# Nanobody changes at a phenylalanine site on an ACT domain protein

A phenylalanine on a β-strand lay at the centre of the site studied here, on an ACT domain protein from Eubacteriales. The binder was a nanobody (VHH) of 113 residues. All structures and effects on binding were computed, and however reasonable they look, none was measured.

Target sequence: MFIKQLSVFLENKRGRLVEITELIAQAGIDLRAVSLADTSDFGILRVIVDKPDEAEKVLRAAGHTVALTDVIAVGLKDDPGQFSKAIKVLAENNIQVEYMYAFTGNHQGTAYVIMKLDDLDAGIKALNQSGATILTTDDVYNM

Starting nanobody: EVQLVESGGGVVQPGGSLRLSCVASRISYKLRVIAWYRQTPGNQRDWLATISESGNTGYADSVKGRFTVSRDNAKNTVYLQMNSLRPEDTALYYCRDLLRVYWGQGTLVTVSS

Co-folded model of the target and the binder:
Amino acid sequence: MFIKQLSVFLENKRGRLVEITELIAQAGIDLRAVSLADTSDFGILRVIVDKPDEAEKVLRAAGHTVALTDVIAVGLKDDPGQFSKAIKVLAENNIQVEYMYAFTGNHQGTAYVIMKLDDLDAGIKALNQSGATILTTDDVYNM
Amino acid sequence: EVQLVESGGGVVQPGGSLRLSCVASRISYKLRVIAWYRQTPGNQRDWLATISESGNTGYADSVKGRFTVSRDNAKNTVYLQMNSLRPEDTALYYCRDLLRVYWGQGTLVTVSS
């Protein structure tokens, strides 16, 4: 049930994002979600794509520092407080959210978020019991 | 599963020095982008320093000039050299793989007279 996130270290930020996105596009690989974690000295680009293994190979061949990171994709009902409820359930089960970000695109009625947890298996179990939906790899890669 | 293992902590007097080490639990796992953090009781983990695969470094203002992060790729090891230690540097020190988000149990540094 784990999704493979593409994690790219950005040492020199000028032009790196353009280069990475162009390489992914030229390879015919589709983006599902994007997040940039940034400081004044470096950044980490986090991307969900439909072909994570191919994307890693393409970026690595171009000289980028890249890894695949296990994450989950969580579907939340479009009701007030559903996000807060999910975070509370994780906290009550002593599961730390390392980071999260939203899917791109239109998902009427459901908000989709990518989450990195310190314990993904426990997090999946806790979130399922709370009524959140954990997307399959097919759900994410074949959108 | 890969874990990062910190070592080199201990008790030191103010003004003293320590060198921390970070290794992977599996010999086949190459350290790539490593950051050092510290955590005091009741607080969040604070970023201290980062070293890239190519050796480029960045530092938090609170430790710049006193701490130096370095790497020895032949030994697959990352170091944090801590000089001019102060009592406020007392903390649990962690190394972290920034891309895969691996944490260890940390190594305790105590600065007291």

Numbering runs sequentially along each chain and follows no antibody scheme. In the starting model, that phenylalanine, F9, was contacted by the binder's V33 (CDR1), T50 and S52 (CDR2), and L99 (CDR3). Around it lay the target's F42, the strand running from V66 to T69, and the acidic E11 and E98. Each design was made from the best design so far and compared with it, beginning with the starting nanobody.

## The CDR3 and CDR2 contacts

L98→E/L99→W/V101→N, all in CDR3, was predicted to bind far worse and gave no reliable pose. The binder's L98 had rested on the target's F42 and I44, and V101 on the target's E98 and K116. L99 had lain against S7, F9 and T65 to A67, with backbone hydrogen bonds to S7 and T69. A charge on a hydrophobic patch and a bulky ring in a close fit were both plausible causes.

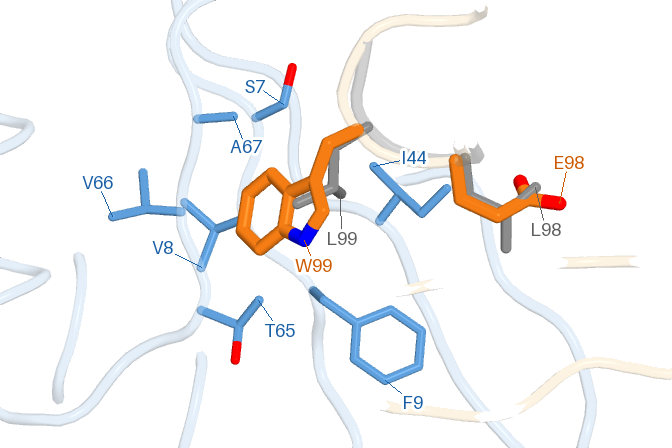
L99→W and L98→E laid onto the earlier pose near target S7, F9, I44 and V66, with old side chains gray, new ones orange and target residues blue. Each close-up shows one of several predicted models, with close polar atoms joined by dashes; only those that persist from model to model count as bonds in the text.

S52→G/S54→D/V101→G was expected to hurt binding. The pose shifted, and the binder's D54 and E53 formed salt bridges with the target's R60. However, position 52 gave up F9 and its hydrogen bond to the target's E11, the binder's N56 also lost its bond to E11, and G101 made no steady contact. The new charge pairs apparently did not make up for these losses.

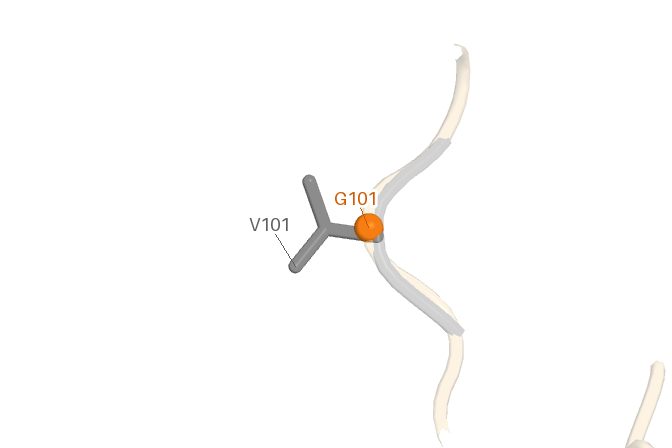
V101→G, with the old binder laid onto the new pose and no target residue close enough to be drawn.

With E53→Q in CDR2, the nanobody was predicted to bind worse. The glutamate had hydrogen bonded to the target's T65, and the variant could not be placed with confidence. Glutamine can also hydrogen bond, so that contact alone did not explain the result, although the lost negative charge may have mattered.

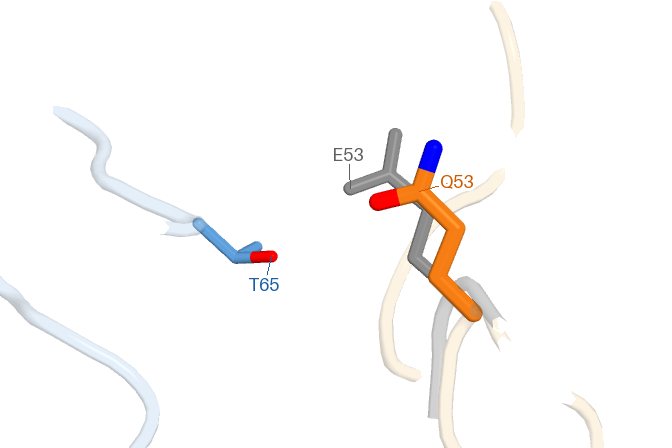
E53→Q beside the target's T65.

S52→T/S54→T/V101→L was predicted to bind much worse, and its placement was uncertain. Each change added bulk: where the binder's S52 had met F9 and E11, where S54 had grazed E11, and where V101 had met the target's E98 and K116. Crowding was possible, but no single change could be blamed.

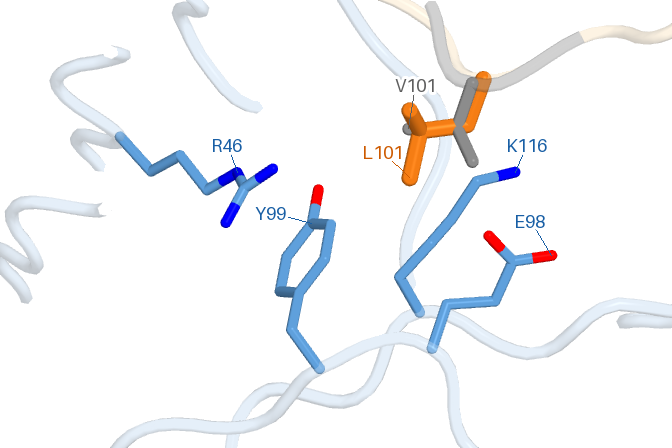
V101→L near the target's R46, E98, Y99 and K116.

## The surface around F9

V33→N in CDR1 was expected to hurt greatly. Valine had lain against the target's F9, and with asparagine no dependable complex emerged. A polar amide is a poor substitute for a hydrocarbon against an aromatic ring, which suggested that this position needed to stay nonpolar.

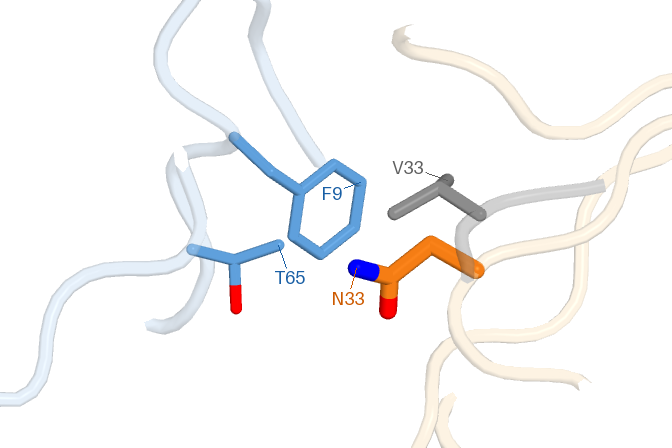
V33→N next to the target's F9 and T65.

The design carrying S52→V was predicted to bind worse, again without a trustworthy pose. Serine had both touched the target's F9 and hydrogen bonded to E11. Valine has no hydroxyl and is branched, so it may have been a poor match in both polarity and shape.

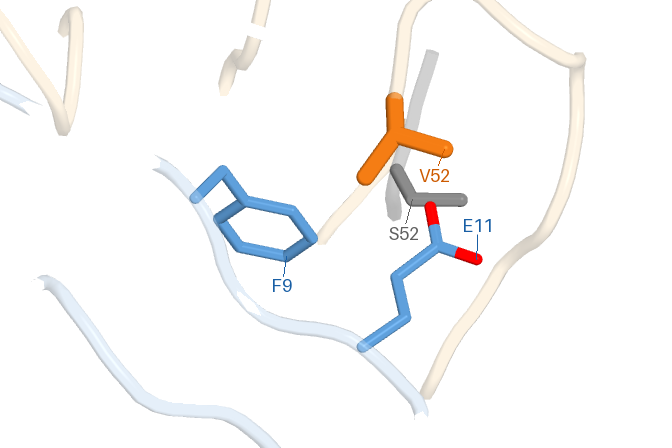
S52→V with the target's F9 and E11.

For T50→S/S54→R/L98→G, predicted binding was far worse and the pose was unresolved. The binder's T50 had contacted the target's F9 and F42, and L98 had covered F42 and I44. Trimming both probably removed useful hydrophobic surface, though the long arginine at position 54, near E11, could also have contributed.

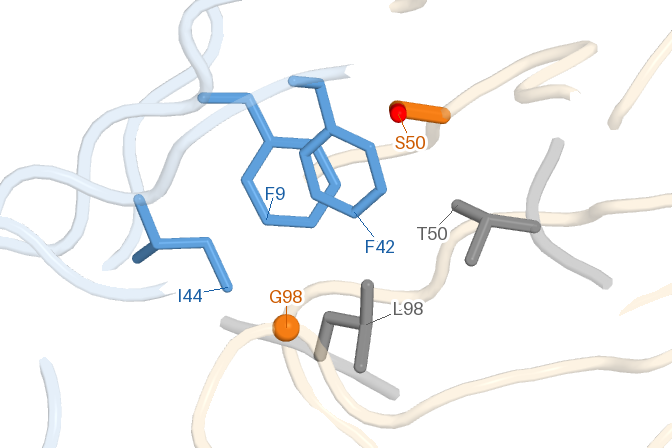
L98→G and T50→S by the target's F9, F42 and I44.

## The L68–T69 strand and the E11 loop

R100→M in CDR3 was predicted to bind better. Arginine had hydrogen bonded to the backbone of the target's L68, whereas methionine settled against L68 and T69. Elsewhere, the binder's E53 came to rest on T65, and its framework W47 lost contact with F42. A flexible, nonpolar side chain appeared to suit this strand better than a charged one. This became the best design so far.

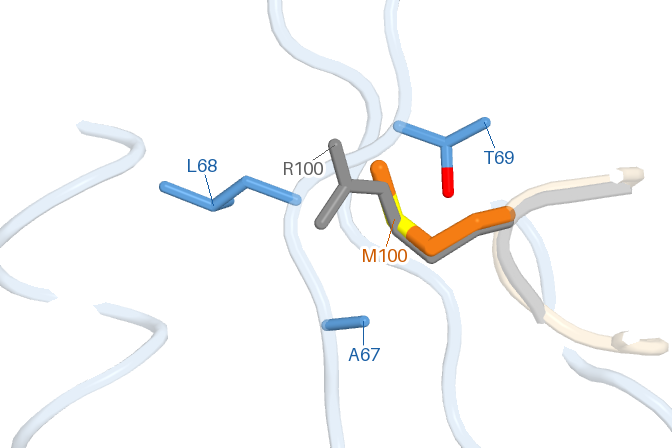
R100→M along the target's A67, L68 and T69.

S52→D was expected to hurt. Aspartate still touched the target's F9, but it replaced the hydrogen bond to E11 with a nearby like charge, a likely source of repulsion. The binder's R96 also lost its salt bridge to the target's E98. Gains by the binder's W47 at D41 and F42, and by the L99 backbone at S7, did not compensate.

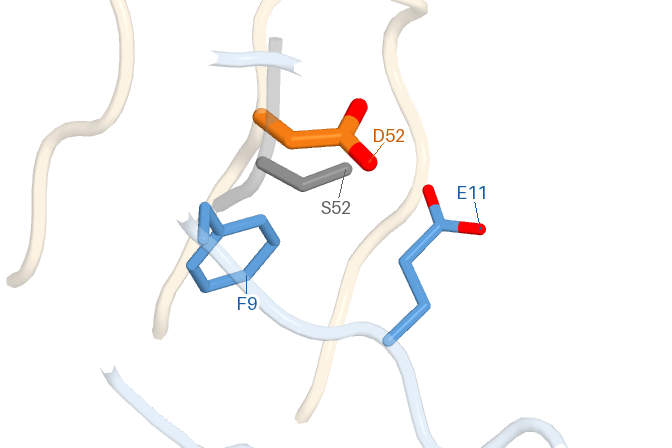
S52→D facing the target's F9 and E11.

Predicted binding was worse for S52→G/N56→R/M100→E. Glycine only brushed the target's F9 and E11. The binder's R56 leaned on E11 without forming a salt bridge or keeping asparagine's hydrogen bond, and E100 made only glancing contact with the strand that methionine had covered. Several contacts thinned together, so the cost could not be divided among them.

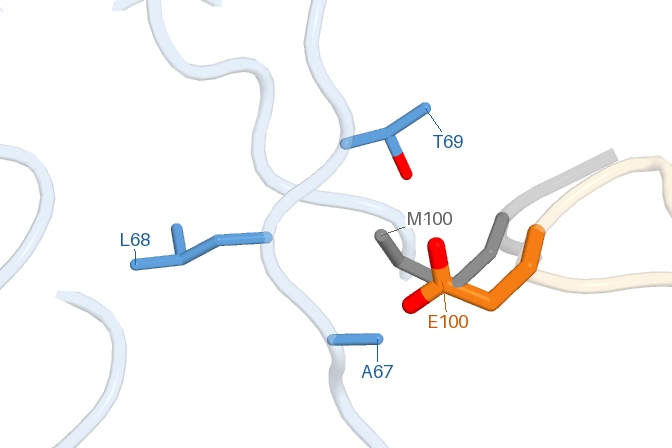
M100→E near the target's A67, L68 and T69.

N56→K/M100→K/V101→P was predicted to bind far worse, with no credible placement on the target. The changes replaced the asparagine bonded to the target's E11, put a charge back beside L68 and T69, and introduced a proline that may have constrained CDR3. Any attraction between lysine and E11 was apparently not enough.

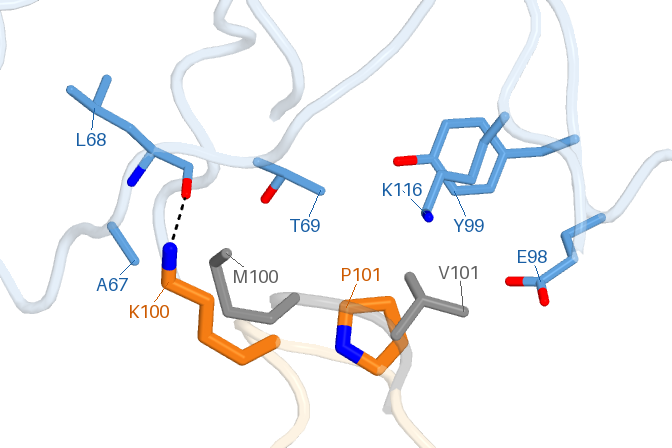
M100→K and V101→P near the target's L68, T69, E98 and K116.

## The D41–F42 loop

N56→F in CDR2 was expected to help. Asparagine had offered a hydrogen bond to the target's E11, while phenylalanine spread across F9, E11, D41 and F42. The binder's W47 regained F42 and the L99 backbone bonded to S7, although R96 lost its salt bridge to the target's E98. Covering the target's aromatic rings seemed to be worth more than the polar contacts given up. F56 joined M100 in the best design so far.

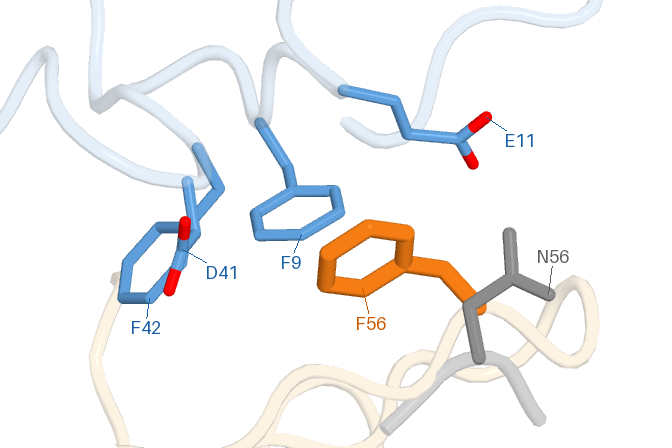
N56→F among the target's F9, E11, D41 and F42.

S28→G/F56→R/V101→P was predicted to bind much worse and yielded no convincing pose. The binder's S28 had made no steady contact with the target. Exchanging the ring at position 56 for a charged chain probably cost its fit against F9 and F42, but the proline, or added flexibility in CDR1, may have shared the responsibility.

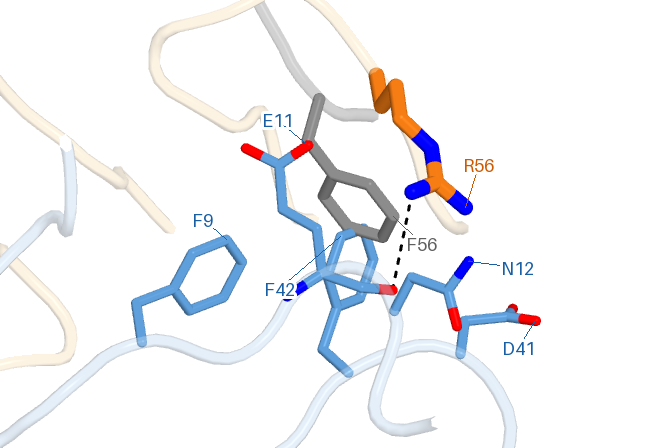
F56→R near the target's F9, E11, D41 and F42.

With T50→F, the design was predicted to bind worse. The new ring kept threonine's contacts with the target's F9 and F42 and also reached D41, but the binder's F56 lost both F9 and F42. The two rings appeared to compete for the same surface, so a small residue at position 50 probably left the room that F56 needed.

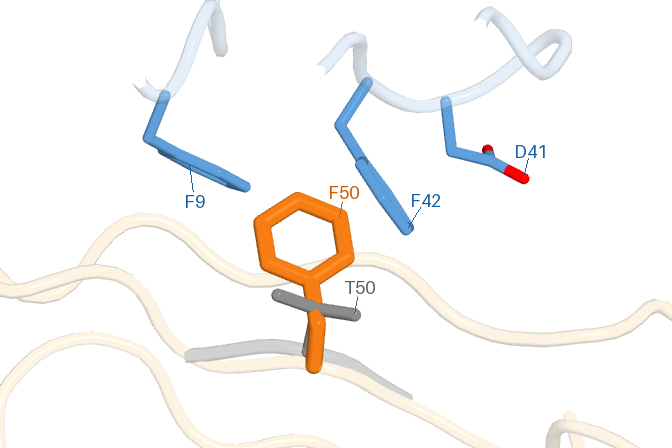
T50→F against the target's F9, D41 and F42.

## The flanks of F9 and the edge at E98

V33→A/I34→M/S52→A left predicted binding about the same. Both alanines still touched the target's F9, and position 34 had no steady target contact before or after. Hydrogen bonds were lost from the binder's R32 to the V66 backbone, from E53 to T65, and from the L99 backbone to S7, with no evident net cost. The changes were not carried forward.

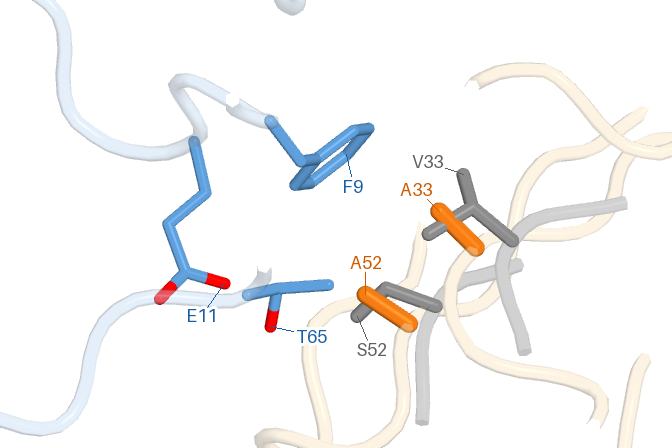
V33→A and S52→A around the target's F9, E11 and T65.

V101→G on its own was expected to make little difference. Valine had lain against the target's E98 and K116, and glycine made no lasting contact. This edge of the interface therefore seemed to contribute little, at least with F56 and M100 present. The best design so far kept its valine.

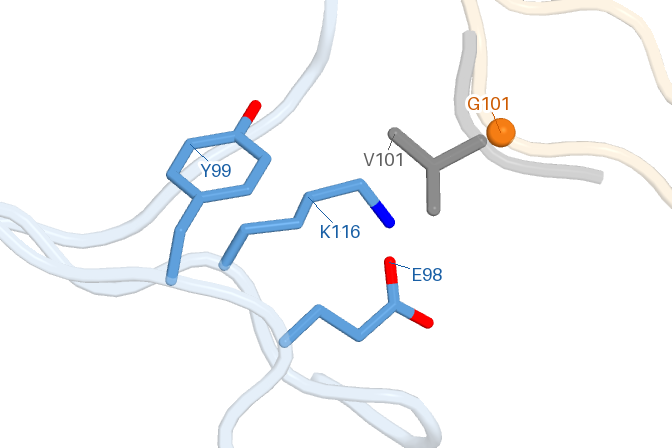
V101→G beside the target's E98, Y99 and K116.

V33→A/I34→M/S54→G was predicted to bind better and became the best design so far. The binder's A33 stayed on F9, and M34 made no steady target contact. S54 had by then been hydrogen bonded to the target's E11, whereas G54 only skimmed T65. The hydrogen bonds lost with V33→A/I34→M/S52→A were lost here too, so the contacts did not explain the gain. Glycine may have eased the CDR2 turn, but none of these changes was tested alone.

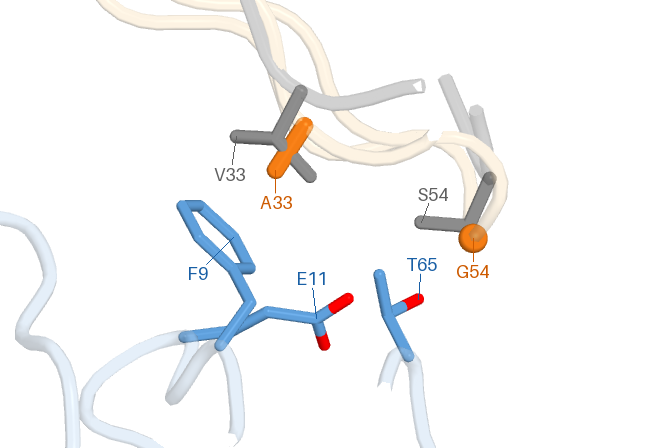
V33→A and S54→G near the target's F9, E11 and T65.

S52→A, made on that background, was expected to hurt severely, and no reliable pose remained. Serine's only clear contact had been with the target's F9, which did not account for so large an effect. Alanine had been tolerated in the otherwise identical design with S54, so positions 52 and 54 appeared to be coupled, perhaps through the shape of CDR2.

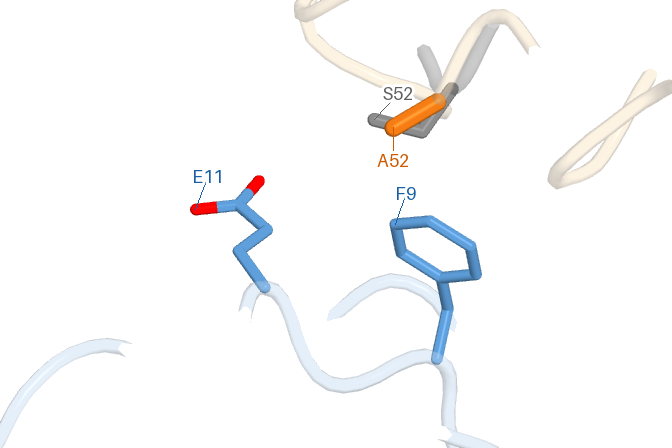
S52→A laid onto the earlier pose by the target's F9 and E11.

## The assembled complex

The best design overall carried V33→A/I34→M/S54→G/N56→F/R100→M. It was predicted to bind far better than the starting nanobody, and its interface was modelled with confidence.

Final nanobody: EVQLVESGGGVVQPGGSLRLSCVASRISYKLRAMAWYRQTPGNQRDWLATISEGGFTGYADSVKGRFTVSRDNAKNTVYLQMNSLRPEDTALYYCRDLLMVYWGQGTLVTVSS

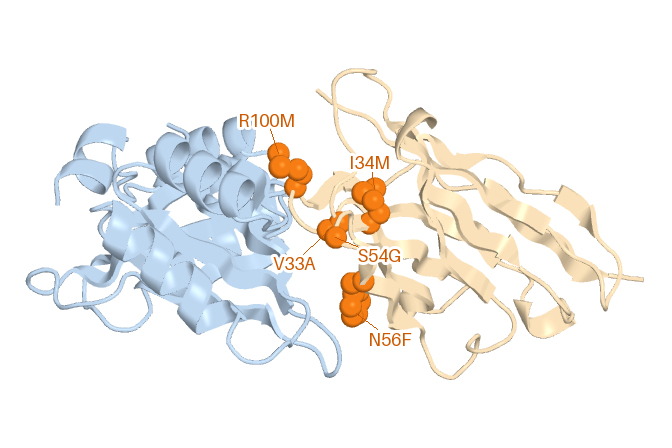
The whole final complex, with the target pale blue, the binder pale orange and side chains that differ from the start as orange spheres.

## What this target wants from a binder

The predictions favored close, largely nonpolar coverage of the target's F9 and F42 and of the strand ending at T69. On the binder, this meant an aromatic ring at position 56, a small neighbor such as threonine at 50, and a small nonpolar residue at 33. In CDR3, methionine at 100 suited L68 and T69. L98 covered F42, and L99 spanned F9 and the adjacent strands while its backbone bonded to T69. Both leucines looked worth keeping, although they were changed only in combinations.

In CDR2, the predictions favored serine at 52, especially alongside G54, and glutamate over glutamine at 53. Glycine at 54 was favored only together with A33 and M34. The side chain of V101 appeared dispensable, and the best design did without the salt bridge to the target's E98.

The predictions argued against a polar amide at binder position 33, a second ring at 50, and a branched or acidic residue at 52. Designs that added a charge at 56, 98 or 100, or a proline at 101, also fared poorly, though always with other changes present. Overall, they favored well-fitted hydrophobic contact over added charge pairs.